Mutations in a helical minibinder directed at the toxin RelE

An arginine on a beta strand is the most distinctive residue of the site examined here on the addiction module toxin RelE from Hyphomicrobiales. It belongs to a group of basic side chains, while another part of the site is formed by an alanine-rich helix end and the loop that follows it.

Target sequence: MRVVRLKPYLRAMARMGLDDAAMRAIELDLAAAPEAHPVMKGLRGVRKARFALPGRGKSGGGRVIYFVAVRSAIYMMTAYPKNEADDLSPKQRKAVLAAIENLKKSES

Starting binder, 81 residues: DKMKKVKAKEAAVASAMEKVKAKMYIIMEKLERFPEREEPSPEEKRLKRILEKYRRAYAKLAKIWNKYMDEIEELEKKENQ

Modelled complex:
Amino acid sequence: MRVVRLKPYLRAMARMGLDDAAMRAIELDLAAAPEAHPVMKGLRGVRKARFALPGRGKSGGGRVIYFVAVRSAIYMMTAYPKNEADDLSPKQRKAVLAAIENLKKSES
Amino acid sequence: DKMKKVKAKEAAVASAMEKVKAKMYIIMEKLERFPEREEPSPEEKRLKRILEKYRRAYAKLAKIWNKYMDEIEELEKKENQ
Repeated sequence: MRVVRLKPYLRAMARMGLDDAAMRAIELDLAAAPEAHPVMKGLRGVRKARFALPGRGKSGGGRVIYFVAVRSAIYMMTAYPKNEADDLSPKQRKAVLAAIENLKKSES
Repeated sequence: DKMKKVKAKEAAVASAMEKVKAKMYIIMEKLERFPEREEPSPEEKRLKRILEKYRRAYAKLAKIWNKYMDEIEELEKKENQ
């Protein structure tokens, strides 16, 4: 299983103070069962998974937004801490939809 | 109370998920040691079938776990109002 980190994901993880080791741990957990977490409504198959932030439990942690491609690649699209929002803003949803359209063109 | 009960259920499901995941990692490591080829060996096919069974079990547990996490978060919002 390949993991591809998109720029919005890298920026979001950096903003949360999460380094490469933290990202690798989250990505390994996702790779074990990539389709285990719920598909987000209206985002063309994009999924949301909870992860723990340092010193916080999973309910107080963050979310990663990702897509599982047909060729067994996982695209890490973005992330956010729980305390910012329950879900993506309309602007974020539009950006995710645009990104998924480009990914599906590249993977077809 | 309600929060305590749902947290206990969440913890039980999370524990089961960790056990399933540990078994999946063992199988995934074994599969990585096989050489790349057009047709998988009988042992590769057997391990892939077992891995898929664990993946389906993990996905079912994850669905239940996410339901309890949603409940916990909703109760936390009420406590902060």

All structures and outcomes described here came from a structure prediction model, and none was tested experimentally.

In the starting design, binder helix 1 lay against target D29 and A32. Helix 2 ran from target A32, A33 and A36 to the arginine, R50, and its basic neighbours K58, R63 and K82. Each variant was made from, and compared with, the best design at that point, called the parent sequence.

1. Y25I+R55V replaced two hydrogen-bonding residues: Y25 in helix 1 bonded to target D29, and R55 in helix 2 to the backbone of target A32. The pair was predicted to be tolerated, but brought no gain and was not kept. I25 rested against target L28 and V55 only grazed A32. New hydrogen bonds from binder Y58 and N66 to target D29 and the A36 backbone may have offset the losses.

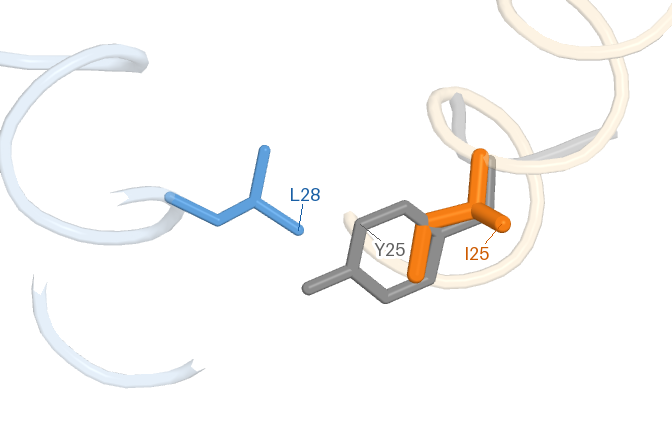
Y25I beside target L28, with the old side chain in gray, the new one in orange and the target in blue. Dashes in these pictures mark polar contacts in a single prediction; a bond that most other predictions lack is treated as absent in the text.

2. M69D+E73S altered helix 2, where M69 lay against target R50, K58 and S59, and E73 formed salt bridges with R50 and R63 and touched K82. The variant was predicted to weaken binding greatly and was discarded. It could not be placed reliably on the target. Loss of charge pairing was a plausible cause, although the two mutations were not separated.

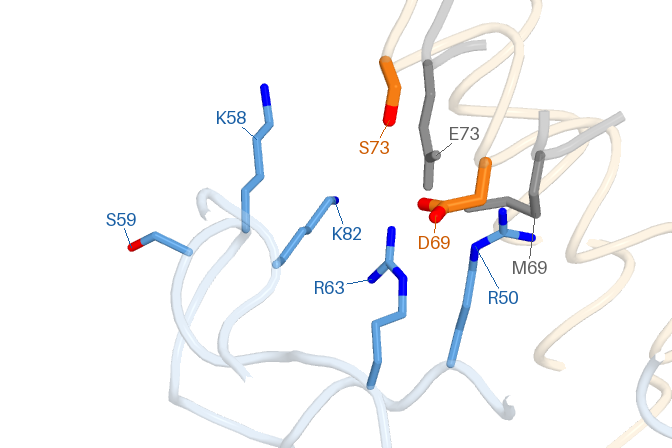
M69D+E73S with target R50, K58, S59, R63 and K82.

3. In A59K+N66W, also in helix 2, the original alanine touched target A36 and the asparagine hydrogen-bonded to R50. This combination was predicted to be advantageous and became the parent sequence. K59 still met A36, while W66 hydrogen-bonded to target H37 and covered P38, K48, A49 and R50. The broad indole ring may have buried more surface, but the lysine could also have contributed.

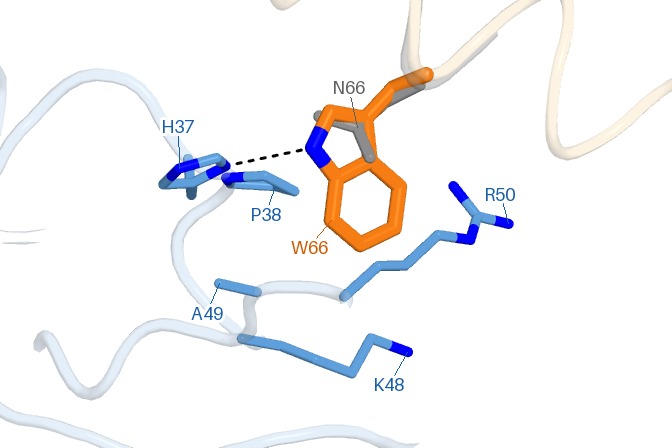
N66W with target H37, P38, K48, A49 and R50.

4. W66E+E73Q exchanged that tryptophan for an acid and neutralised the glutamate paired with target R50 and R63. The change was predicted to be severely damaging, and the parent sequence stood. No dependable binding arrangement emerged, suggesting that a charge at position 66 could not make up for losing both the ring and the salt bridges.

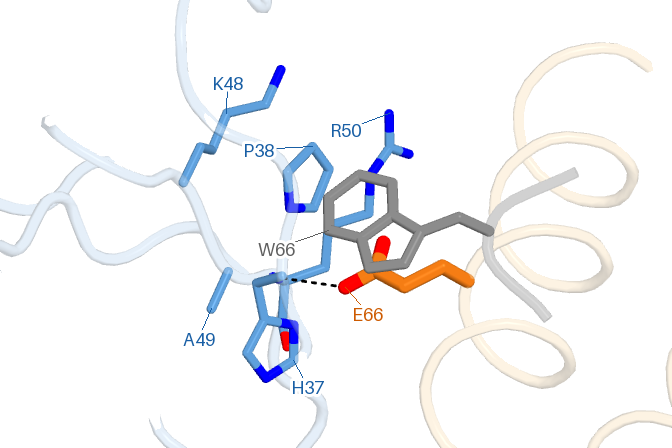
W66E with target H37, P38, K48, A49 and R50.

5. I72M+E76R lay near the end of helix 2, where I72 brushed target S59 and E76 hydrogen-bonded to it. Predicted to be very harmful, the pair was dropped. The binder's position became uncertain, perhaps because an arginine in place of an acid was repelled by this basic part of the target.

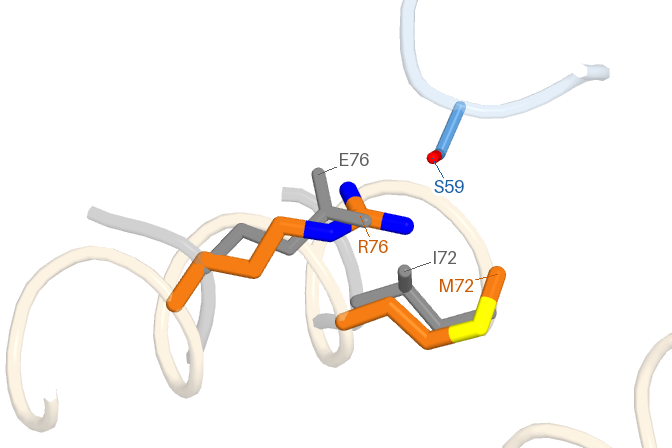
I72M+E76R near target S59, overlaid on the parent's pose.

6. Y25N+E76M changed both helices. In the parent sequence, Y25 lay against target L28 and A32 and hydrogen-bonded to the L28 backbone, while E76 bonded to S59. The mutations were predicted to weaken binding sharply and were not retained. With no trustworthy model of the complex, the loss of aromatic packing could not be distinguished from the loss of the acid.

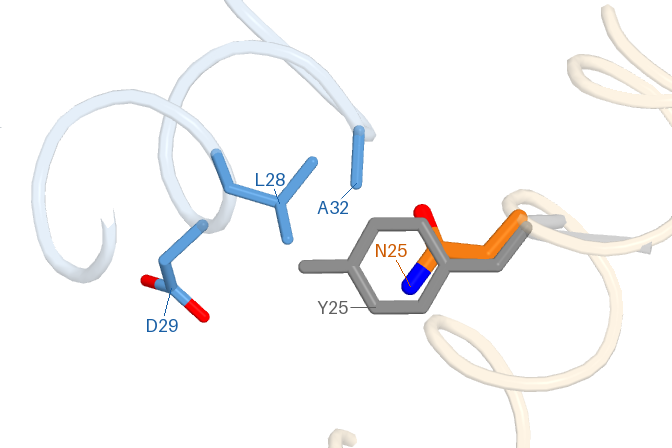
Y25N with target L28, D29 and A32, overlaid on the parent's pose.

7. A62V+W66N enlarged a helix 2 alanine that scarcely reached target A36 and removed the tryptophan spanning H37, P38 and K48 to R50. This variant was predicted to strengthen binding and became the parent sequence. V62 packed against target A36 and H37, N66 recovered its hydrogen bond to R50, and binder M69 lost contact with K58. Valine probably filled space that alanine had left open, although its effect was not isolated from the reversion.

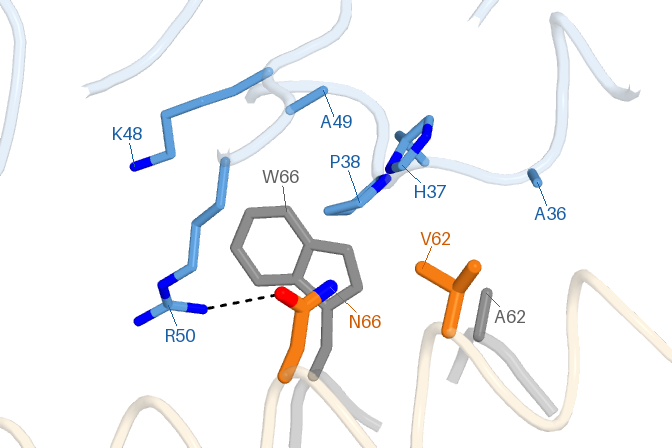
A62V+W66N with target A36, H37, P38, K48, A49 and R50.

8. M28T+Y58S shortened M28 in helix 1, which touched target A32, and Y58 in helix 2, which covered A33 and A36. The result was predicted to be highly damaging and was set aside. T28 made no lasting contact, and although S58 hydrogen-bonded to the A32 backbone, binder M24, Y25 and R55 each lost an interaction nearby. Small polar residues apparently could not maintain the nonpolar cover over these alanines.

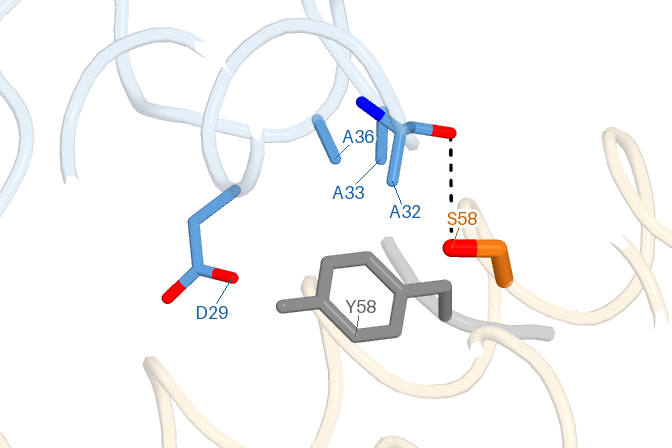
Y58S with target D29, A32, A33 and A36.

9. K7R+M24Q affected helix 1, where K7 only skimmed target K58 and M24 rested on A32 and A33. The pair was predicted to weaken binding substantially, so the parent sequence remained. R7 reached K58, but Q24 hardly met A32, and binder M28 and R55 lost their hold on that residue. A polar amide was probably a poor partner for the alanine methyl groups, though R7 may have shared responsibility.

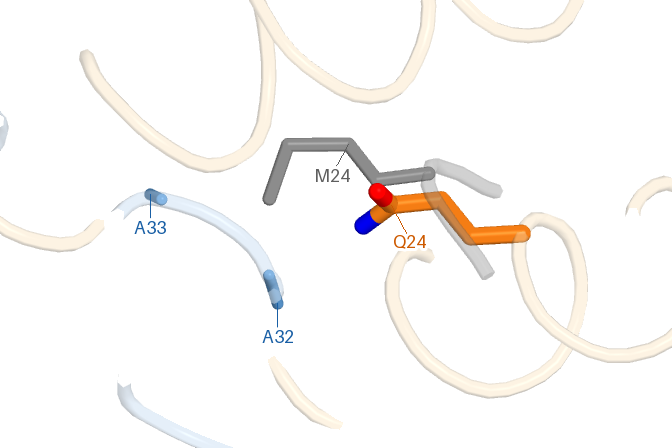
M24Q with target A32 and A33.

10. M24L+M28L replaced both helix 1 methionines on target A32, of which M24 also touched A33. The leucines were predicted to be helpful and were carried forward. Both packed against A32, and binder Y25 and E76 gained hydrogen bonds to target D29 and S59, respectively. Leucine is similar to methionine in size but less flexible, and may have formed a better-defined pocket around the alanine.

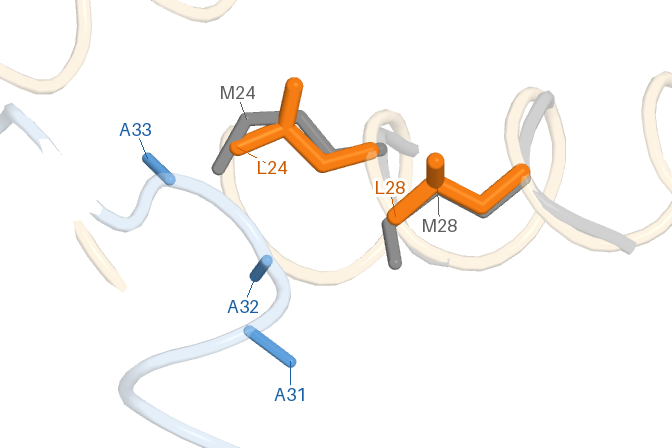
M24L+M28L with target A31, A32 and A33.

11. S15A+M69D combined a helix 1 position lacking stable target contact with the methionine that lay on target R50, K58 and S59. The variant was predicted to be harmless, without improving on the parent sequence, and was not adopted. D69 formed salt bridges with target R50, R63 and K82, while binder E73 lost its own to R50 and R63. One acid seemed to take over from the other, which pointed to E73S as the likelier problem in variant 2.

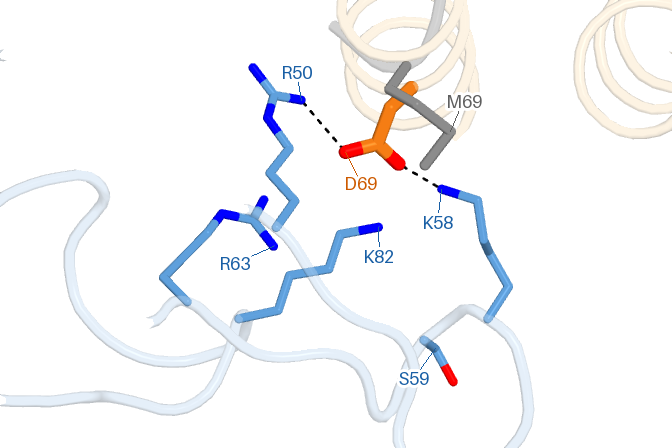
M69D with target R50, K58, S59, R63 and K82.

12. Y25F+N66H removed the hydroxyl of Y25, which bonded to target D29 and the L28 backbone, and replaced the asparagine bonded to R50. Together they were predicted to be harmful, and neither was kept. F25 retained the packing on target L28 and A32, while H66 hydrogen-bonded to H37 and R50 and touched P38. The contacts did not clearly explain the decline, since variant 1 had also lacked the hydroxyl.

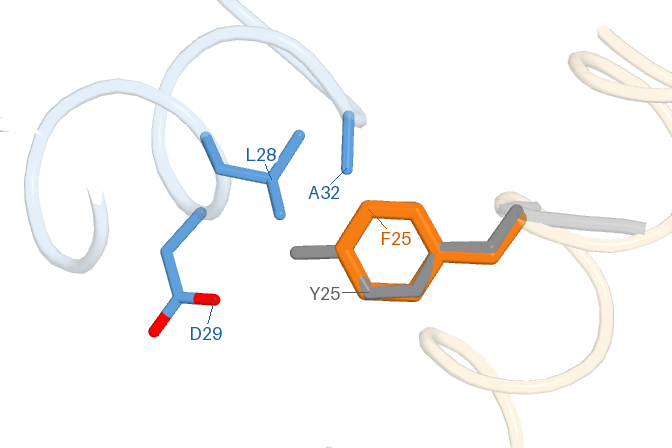
Y25F with target L28, D29 and A32.

13. Y25H+R33A changed the same tyrosine, seated on target L28, D29 and A32, along with a helix 1 arginine that had no persistent target contact. These mutations were predicted to leave binding about the same, and the parent sequence was retained. H25 touched only target L28, which implied that the tyrosine's hydrogen bonds were dispensable.

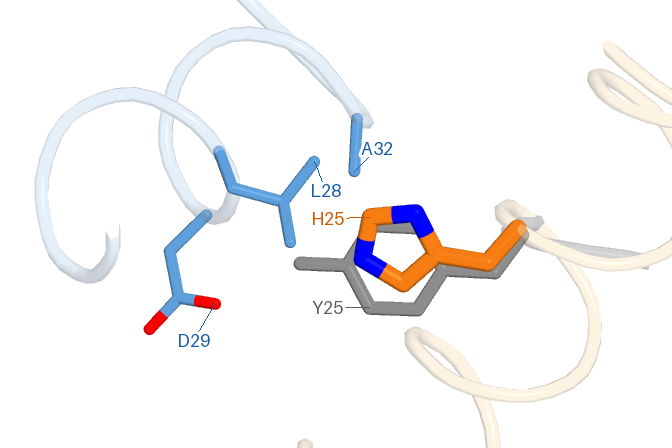
Y25H with target L28, D29 and A32.

14. L28I+R55F altered binder L28, which touched target A32, and R55, which hydrogen-bonded to the A31 and A32 backbone and lay on A33. The combination was predicted to be strongly damaging and was rejected. F55 packed on A32, but I28 and binder L24 no longer did. Because valine had been tolerated at position 55, the bulky ring or the branching of isoleucine may have mattered more than the lost hydrogen bonds.

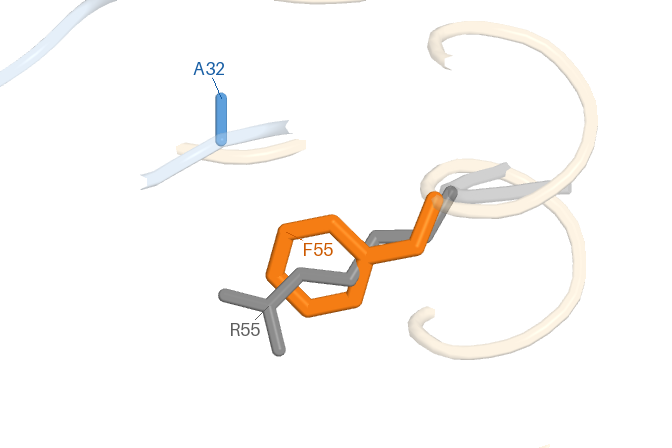
R55F beside target A32, with the parent binder overlaid on the new pose.

15. L24G+Y25F removed a leucine side chain from target A32 and the hydroxyl bonded to target L28 and D29. It was predicted to weaken binding markedly and went no further. Neither new residue held a stable contact, binder L28 left A32, and R55 lost its bonds to the target backbone. Glycine probably opened a gap and may also have loosened helix 1.

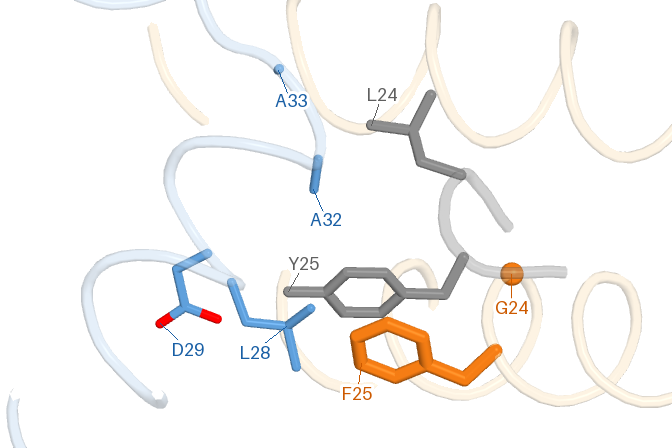
L24G+Y25F with target L28, D29, A32 and A33.

16. L24W+L28F put aromatic rings in place of both leucines on target A32. This exchange was predicted to be very harmful, leaving the parent sequence in place. W24 reached target A31 and A32, but F28 found no steady partner and binder Y25 lost its hydrogen bonds. The rings were presumably too large to fit together around an alanine.

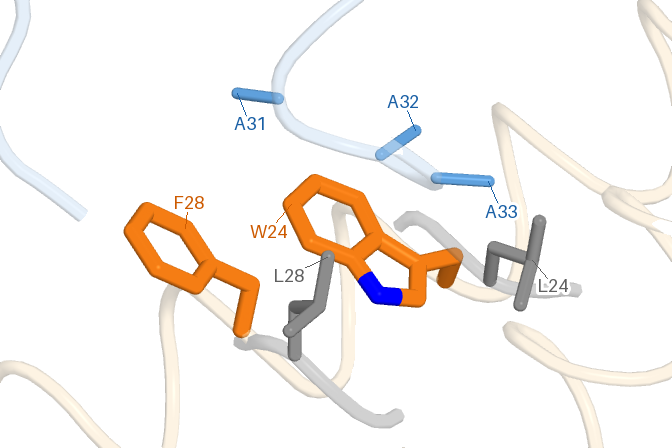
L24W+L28F with target A31, A32 and A33.

The best design overall was variant 10, which carried M24L+M28L+A59K+A62V relative to the start, position 66 having returned to asparagine. It was predicted to bind far better than the starting design, and its interface was modelled with confidence.

Final sequence: DKMKKVKAKEAAVASAMEKVKAKLYIILEKLERFPEREEPSPEEKRLKRILEKYRRAYKKLVKIWNKYMDEIEELEKKENQ

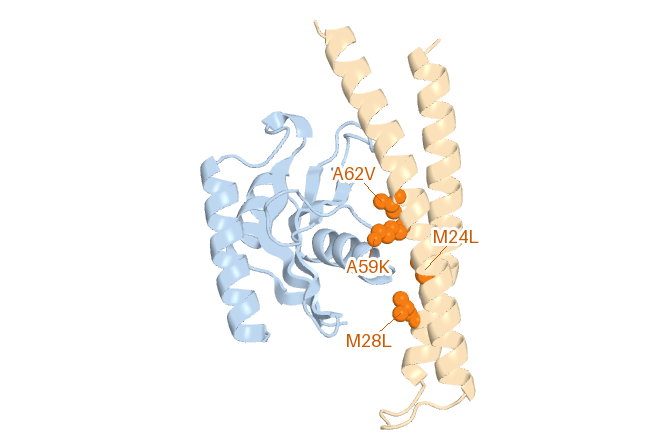
The final complex, with the target in pale blue, the binder in pale orange and side chains that differ from the start as orange spheres.

At the target's alanine-rich patch, the predictions favoured closely fitted nonpolar side chains: leucines at binder positions 24 and 28 around A32, tyrosine at 58 over A33 and A36, and valine at 62 against A36 and H37, with K59 alongside. These preferences were inferred from paired mutations. Binder Y25 and R55 added hydrogen bonds but allowed some substitution, namely isoleucine or histidine at 25 and valine at 55.

At the basic patch, the predictions favoured acids and hydrogen-bonding partners. Binder N66, D70 and E73 engaged target R50, with W65 and M69 packed against it. E73 also paired with target R63, and E76 with K82. Further salt bridges joined binder E10, K21 and K77 to target K58, D29 and D86, respectively, although these positions were never varied. Every variant that replaced E73 or E76 was predicted to bind far worse. The models therefore argued against removing those acids, against a small polar residue at 58, and against polar residues, glycine or bulky aromatics in place of the leucine pair.